Student: What is the target?

Tutor: It is an Inovirus Gp2 family protein from Enterobacterales, possibly just one domain of it.

Student: And where is the site? These are the sequences I have.

Target: MKASTTSHNNHYLNRFEQVISLALAKHPRTLAARIDLHLPNEASRNDKNVISRFTDAVKAKVKADRKRSKKTNPKAHDSEVHYTWVKESNQIGNKVHYHVLLMFNKDAYWTLGNYIAEGNLADLIVQAWCSALGVDKEKYRSLVYFPKNPCYHINRNALTKTHDYQALLDRINYMAKDRTKQYSNQARSFGCSVNCGVLMGKQTNKHIPT

Starting binder, a 67-residue minibinder: MSEEDKKLLEKLFKNFADALENFAKSVKEQSDDDDDDDDGEKKEELEFIFENFKQNFEQLMEEILAK

Computed backbone of the complex, before any changes:
């Protein structure tokens, strides 16, 4: 029995849970990282493809990074990239940001690393966003925000017993729910790394950008 | 402090300065008299720039002091 009063929240939560389940099926030990992506004020707010360019860039950079790691350690693990995102914009579209959850193989990446240094996972994410925007990373890296305690370490075999899994679900619930209450005029859209469209009954407009 | 730590601190402050410079350019390109909502957006953007700096600074200092 579901006491759902908003089908929108149920759709977002179902999509998040589906993406997390698929990530854990591929990577039993998964690192989930919550980040925020901002656009510069002068950028076009109607660029509907920026987020897909970002997620494509993350996948490509992770693949290249794993290839480099195997050159020095042939046993280095690969990592898929699984994701969900929520786009928030004001009514006129001149302020846009994304709340993003990225998921990686924890056996390959167990931390984001130092947010300033180069060559770690945080740097790959910054590179991906700046590439998607078409801007110089050295000038615009501050458009990527790493919140406090952004990482969640989840294990398929201990989901209900780990604080991190419950904390991740709580964070996802805020992403789906509390933003709507704060800004009645705010437009939102969602996307994820899988086609989870009709499995749970109601389809939100998926932004699988190309 | 190591040379790498000094380089990271310099980069942290450079990133902050670049963010403020980009903010200043956006202010010059917009009319401040058109709408009170523009003032709220500018305040939020500036708060973000400082919060981002604070987070990066705290992380870096935690790493330095843990050595």

Tutor: The binder lays two helices against a short target helix, Glu138 to Leu143, and the loop after it, Val144 to Lys148. Target loops around Ile116, His38 and Asn90 complete the site. Every structure and outcome here is computed by a predictive model, and no binding has been measured. Each design is compared with the incumbent, the best so far.

Student: The first change is F48Y. In the binder's second helix, Phe48 rests against the target's His38, Leu143 and Tyr145. What does adding a hydroxyl do?

Tutor: It is predicted to be harmful. Tyr48 gains a hydrogen bond to the backbone of target Ser142 but loses Leu143. Binder Asn52 also loses its bond to the target's Val144 backbone, and binder Asp18 its salt bridge with Lys139. Accommodating the hydroxyl may cost more here than it returns.

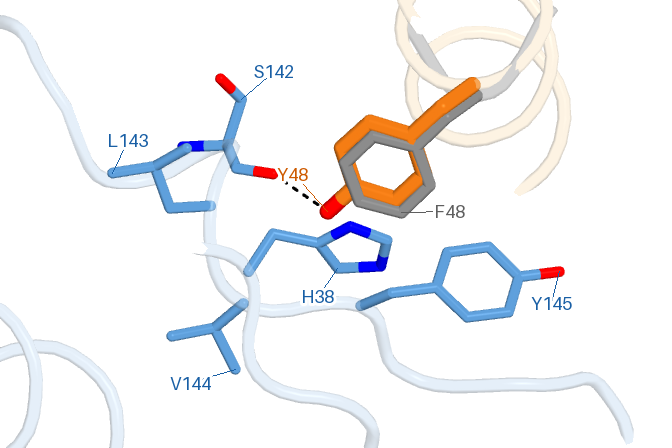
F48Y beside target His38, Ser142, Leu143 and Tyr145, with the old side chain gray, the new one orange and target residues blue. These views use one predicted model apiece and draw its polar contacts as dashes; a bond that most other predictions lack is treated as absent in the text.

Student: What about N52E? Binder Asn52 hydrogen-bonds to the backbone of target Ser142 and Val144 and lies against Tyr145.

Tutor: Predicted binding is much weaker, and the binder has no reliable placement. An asparagine amide can both donate and accept hydrogen bonds. Glutamate is longer, charged and normally only accepts, so it probably suits this backbone poorly.

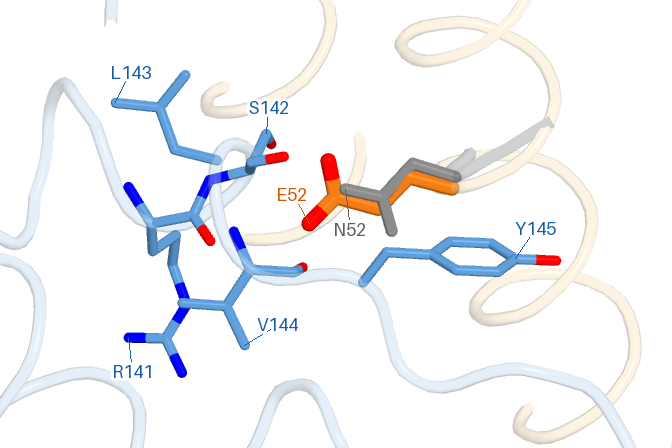
N52E laid onto the earlier design's pose, near target Ser142, Val144 and Tyr145.

Student: In the binder's first helix, Leu8 touches target Ile116 and Ala117. How does L8F fare?

Tutor: It is expected to hurt. Phe8 reaches the same partners, while further along the helix Asp18, Asn22 and Ser26 lose contacts with target Lys139, Tyr140 and Asn41, respectively. The bulkier ring may nudge the whole helix out of position.

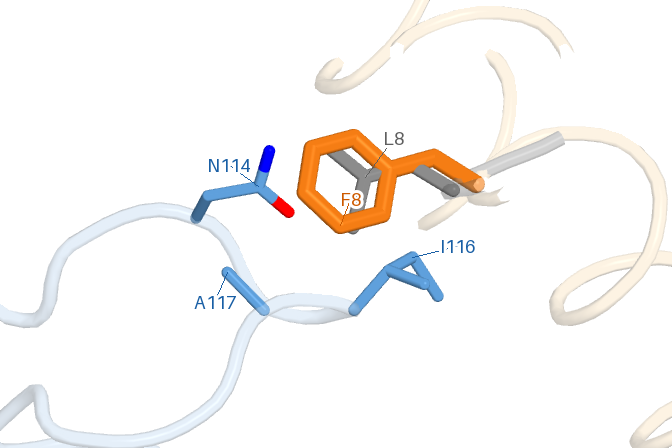
L8F next to target Asn114, Ile116 and Ala117.

Student: Suppose K14N, E45S, F48Y and N52M come together. Binder Lys14 sits near the like charge of target Lys139, Glu45 hydrogen-bonds to target Asn41, and Phe48 and Asn52 flank Tyr145.

Tutor: The set is predicted to be very harmful, leaving the binding arrangement uncertain. Methionine cannot make the side-chain hydrogen bonds of Asn52, which makes it a suspect, but the blame cannot be assigned to one change.

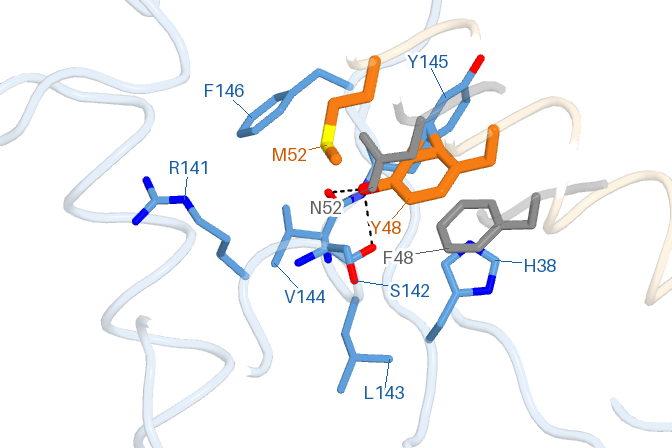
F48Y and N52M near target His38, Ser142, Val144 and Tyr145.

Student: And N15V? Binder Asn15, in the first helix, leans on target Arg141.

Tutor: That is predicted to be helpful, and the design becomes the incumbent. Val15 touches both Arg141 and Ser142, and binder Lys11 gains a hydrogen bond to the backbone of target Ile116. Asn15 made no hydrogen bond to the target, so a compact nonpolar group plausibly sits better against the carbon chain of the arginine.

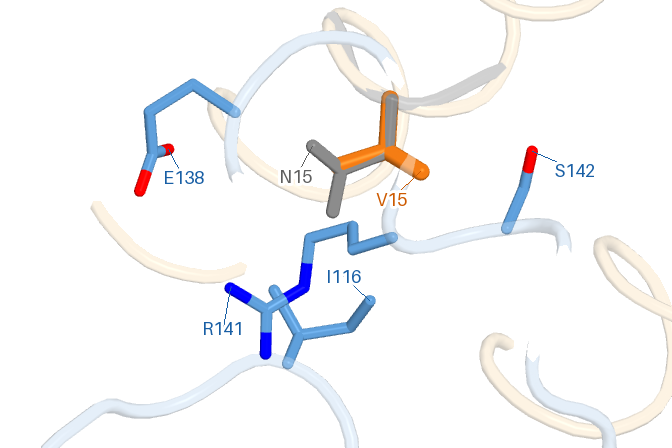
N15V among target Ile116, Glu138, Arg141 and Ser142.

Student: With Val15 carried forward, what does Q59N do? Binder Gln59 hydrogen-bonds to the backbone of target Gly113 and Tyr115, and nestles against Asn114 and Tyr115.

Tutor: It is predicted to be harmless, with no real gain, so the incumbent stays. Asn59 keeps the bond and contact with Tyr115 but gives up Gly113 and Asn114. Binder Val15 and Glu63 also slip from target Ser142 and Asn114. Perhaps the Tyr115 interaction is enough here.

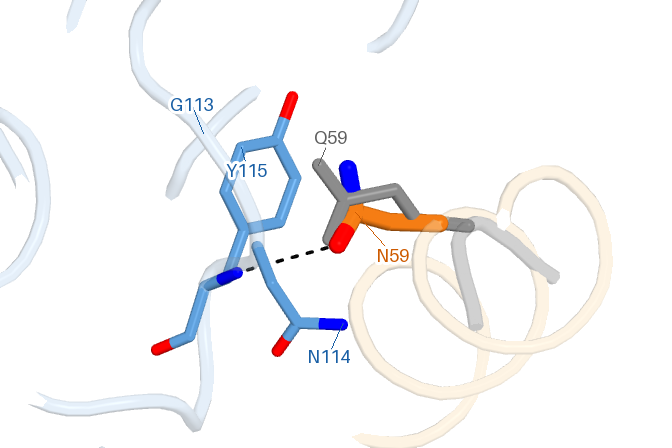
Q59N beside target Gly113, Asn114 and Tyr115.

Student: In the incumbent, Gln55 lies along target Tyr145, Pro147 and Lys148 and hydrogen-bonds to the Pro147 backbone. What happens with Q55Y?

Tutor: Predicted binding becomes far weaker, and no dependable pose emerges. A rigid ring probably cannot follow this loop and present a polar group where the flexible glutamine does.

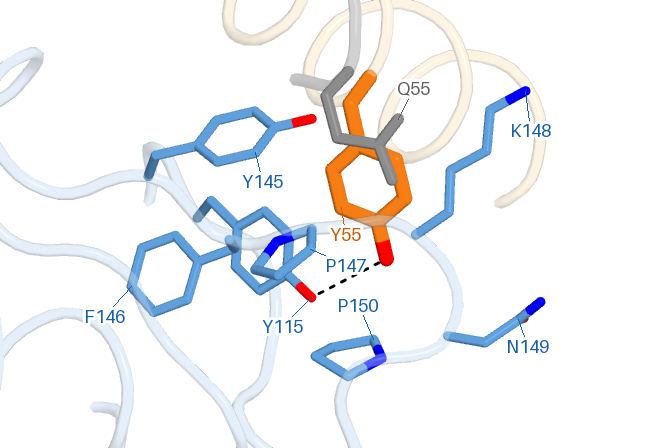
Q55Y near target Tyr145, Pro147 and Lys148.

Student: How about F48N, at the binder ring that meets His38, Leu143 and Tyr145?

Tutor: Expect it to hurt badly: the prediction cannot settle on a placement. A small polar amide would leave much of that aromatic and nonpolar target surface uncovered, which likely explains the loss.

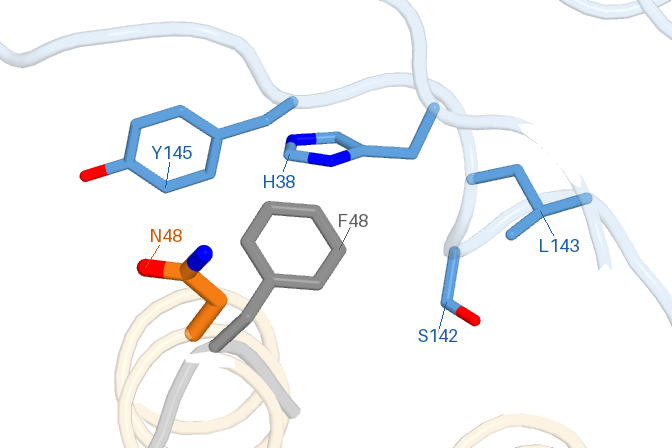
F48N facing target His38, Leu143 and Tyr145.

Student: Take D18E, N22L, N52Y and N56Y. Binder Asp18 touches target Lys139, while Asn22 bonds to that residue's backbone and touches Tyr140. Asn52 holds the Ser142 and Val144 backbone, and Asn56 meets Tyr115 and Ile116.

Tutor: Together they are predicted to be very harmful, with no trustworthy pose. Amides that bond to the target backbone disappear, and large rings arrive on neighboring helical turns. Either could be responsible.

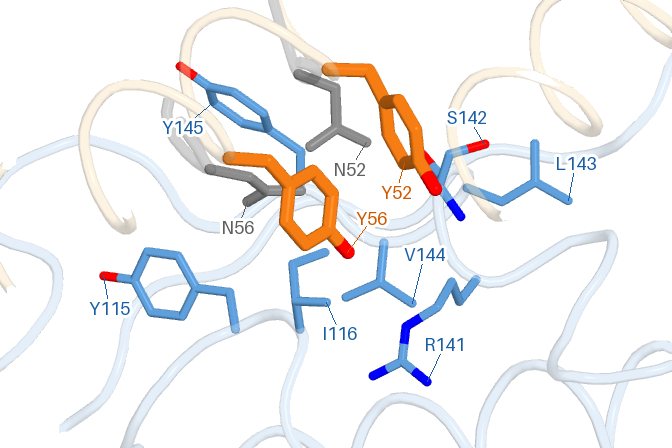
N52Y and N56Y laid onto the earlier design's pose, near target Tyr115, Ile116, Ser142 and Tyr145.

Student: What of D34G, F48Y, E51S and Q59N? Asp34, in the binder's loop, has no lasting target contact. Glu51 touches and hydrogen-bonds to target Tyr145, Phe48 also touches it, and Gln59 holds the Tyr115 loop.

Tutor: Predicted binding is much weaker, and the binder's position is unclear. Serine may be too short to replace Glu51, and F48Y was already expected to hurt in the starting design. Q59N seemed tolerable alone, but this combination isolates no cause.

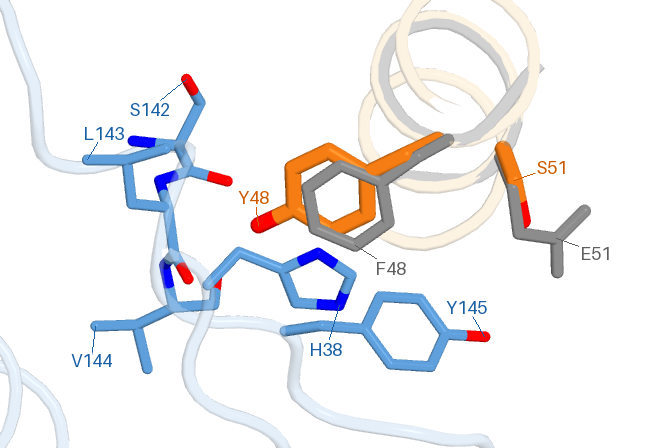
F48Y and E51S laid onto the earlier design's pose, near target His38, Leu143 and Tyr145.

Student: Consider K11M, E51L, Q55W and E63Q. Binder Lys11 bonds to the target's Ile116 backbone and forms a salt bridge with Glu118, though it lies near the positive Arg141. Glu51, Gln55 and Glu63 hydrogen-bond to target Tyr145, Pro147 and Asn114, respectively.

Tutor: These are expected to hurt greatly, and no convincing complex is predicted. Several polar links are removed at once. Tryptophan at 55 may share tyrosine's difficulty, though the other changes could contribute.

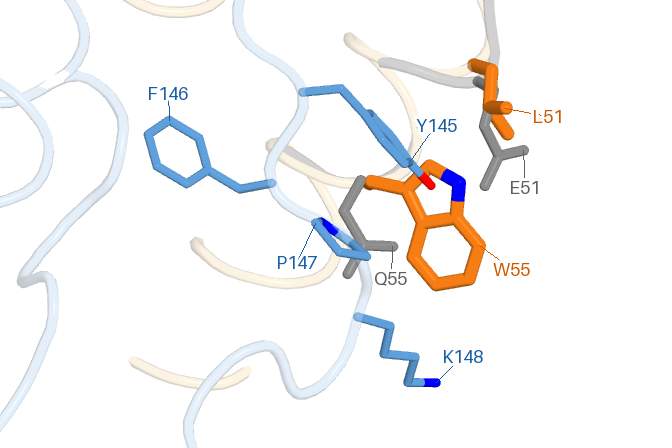
Q55W and E51L beside target Tyr145, Pro147 and Lys148.

Student: And L8M, E21K, F48I and Q55N? In the incumbent, Leu8 touches target Ala117, Glu21 only grazes Lys139, Phe48 covers His38, Leu143 and Tyr145, and Gln55 reaches Pro147.

Tutor: The predicted effect is very harmful, again without a reliable pose. Isoleucine lacks the flat ring, asparagine has less reach than glutamine, and Lys21 could repel target Lys139. All are possibilities, and none is tested separately.

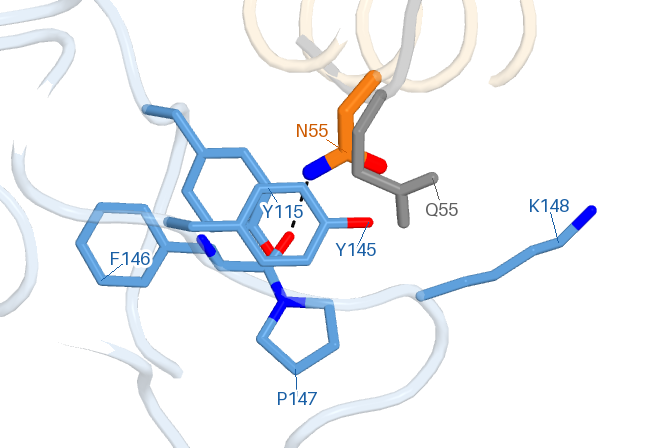
Q55N near target Tyr145, Pro147 and Lys148.

Student: Arginine can donate hydrogen bonds. What does N52R do, where the binder's asparagine bonds to the Ser142 and Val144 backbone?

Tutor: Predicted binding is far weaker. Yet Arg52 keeps those bonds and touches Ser142, Val144 and Tyr145. Elsewhere, binder Val15 loses Ser142, Glu41 loses a hydrogen bond to target Asn94, and Lys14 leaves the vicinity of Lys139. The contacts do not explain so large a drop. Every replacement tried at 52 is bigger than asparagine, so crowding is a reasonable guess.

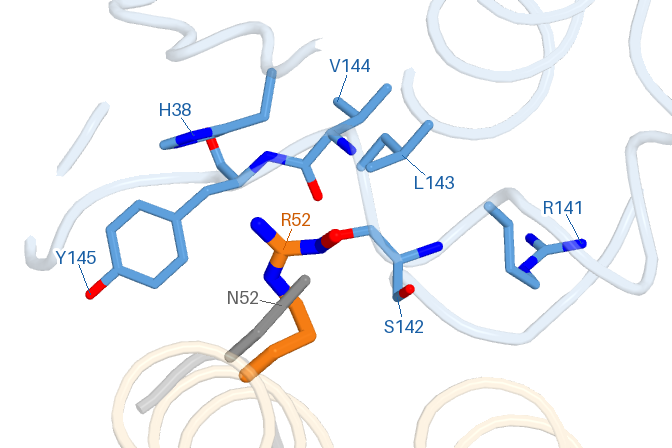
N52R against target Ser142, Val144 and Tyr145.

Student: What about Q55L? Leucine is near the size of the binder glutamine that follows Tyr145, Pro147 and Lys148.

Tutor: It too is predicted to be very harmful. Leu55 touches only Tyr145, and the Pro147 hydrogen bond is gone. Binder Val15, Glu45 and Glu51 also lose contacts with target Ser142, Asn41 and Tyr145. Taken with the other variants, this suggests that position 55 needs both reach and a polar tip.

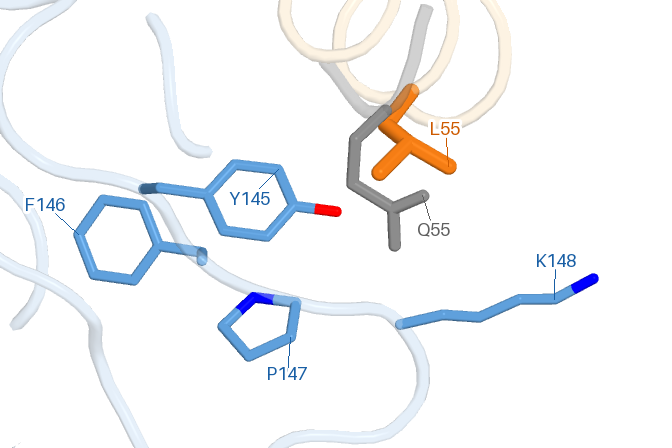
Q55L beside target Tyr145, Pro147 and Lys148.

Student: How do D18Y, E45D, F48Y and E63T fare? Binder Asp18 touches target Lys139, and Glu45 bonds to Asn41 and forms a salt bridge with Lys95. Phe48 meets His38, Leu143 and Tyr145, while Glu63 bonds to Asn114.

Tutor: The combination is expected to help, and it becomes the incumbent. Tyr18 spreads across target Glu138 and Lys139. Tyr48 keeps His38 and Tyr145, trading Leu143 for contact with Ser142 and a bond to its backbone. Asp45 only brushes its partners, Thr63 has no lasting contact, and binder Asn52 loses its Val144 bond. Lys14 no longer lies near the like charge of Lys139.

The broader coverage by Tyr18 may contribute, but no change can be credited individually. F48Y alone was predicted to be harmful in the starting design, so either its effect depends on context or the other changes outweigh it.

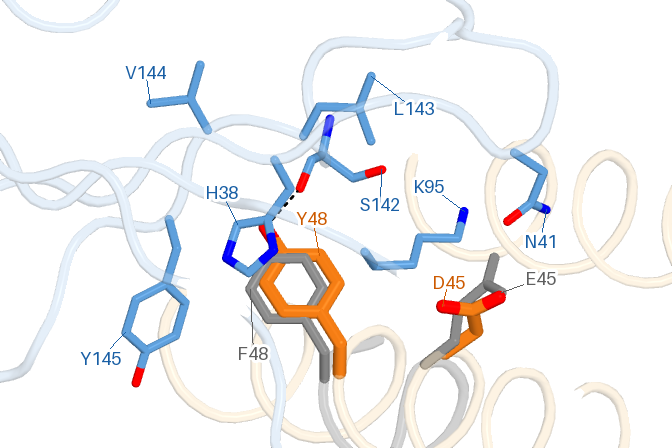
F48Y and E45D with target His38, Asn41, Lys95, Ser142 and Tyr145.

Student: Which design is best overall?

Tutor: That last one, carrying N15V, D18Y, E45D, F48Y and E63T. Its predicted binding is far stronger than the starting design's, and its interface is modelled with confidence.

Final binder: MSEEDKKLLEKLFKVFAYALENFAKSVKEQSDDDDDDDDGEKKEDLEYIFENFKQNFEQLMETILAK

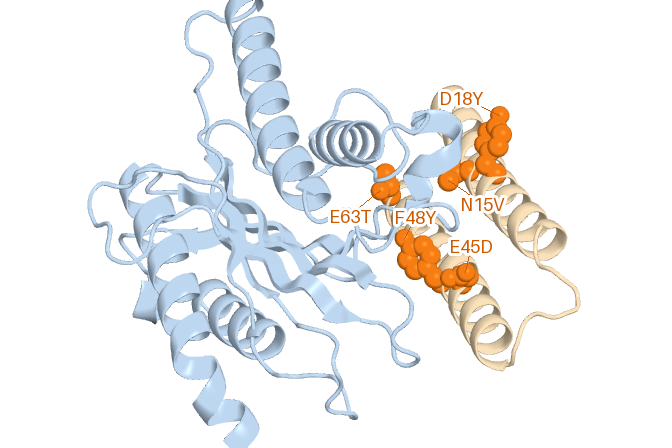
The whole final complex, with the target pale blue, the binder pale orange and side chains that differ from the start as orange spheres.

Student: So what does this target want from a binder?

Tutor: The predictions favor a close fit around target Ser142 to Lys148, carried by binder positions 48, 52 and 55. They prefer an aromatic ring at 48, a small asparagine bonding to the backbone at 52, and glutamine at 55. Glu51 holds Tyr145 alongside them, though it is never changed alone. At 59, either glutamine or asparagine serves the Tyr115 backbone.

On the first helix, they favor a compact nonpolar valine at 15 against Arg141 and leucine at 8 near Ile116. Tyrosine at 18 belongs to the best combination, which also does without the earlier hydrogen bonds from 45 and 63. The changes they advise against are a bulky ring at 8, a small polar residue at 48, larger or charged side chains at 52, and aromatic or purely nonpolar ones at 55.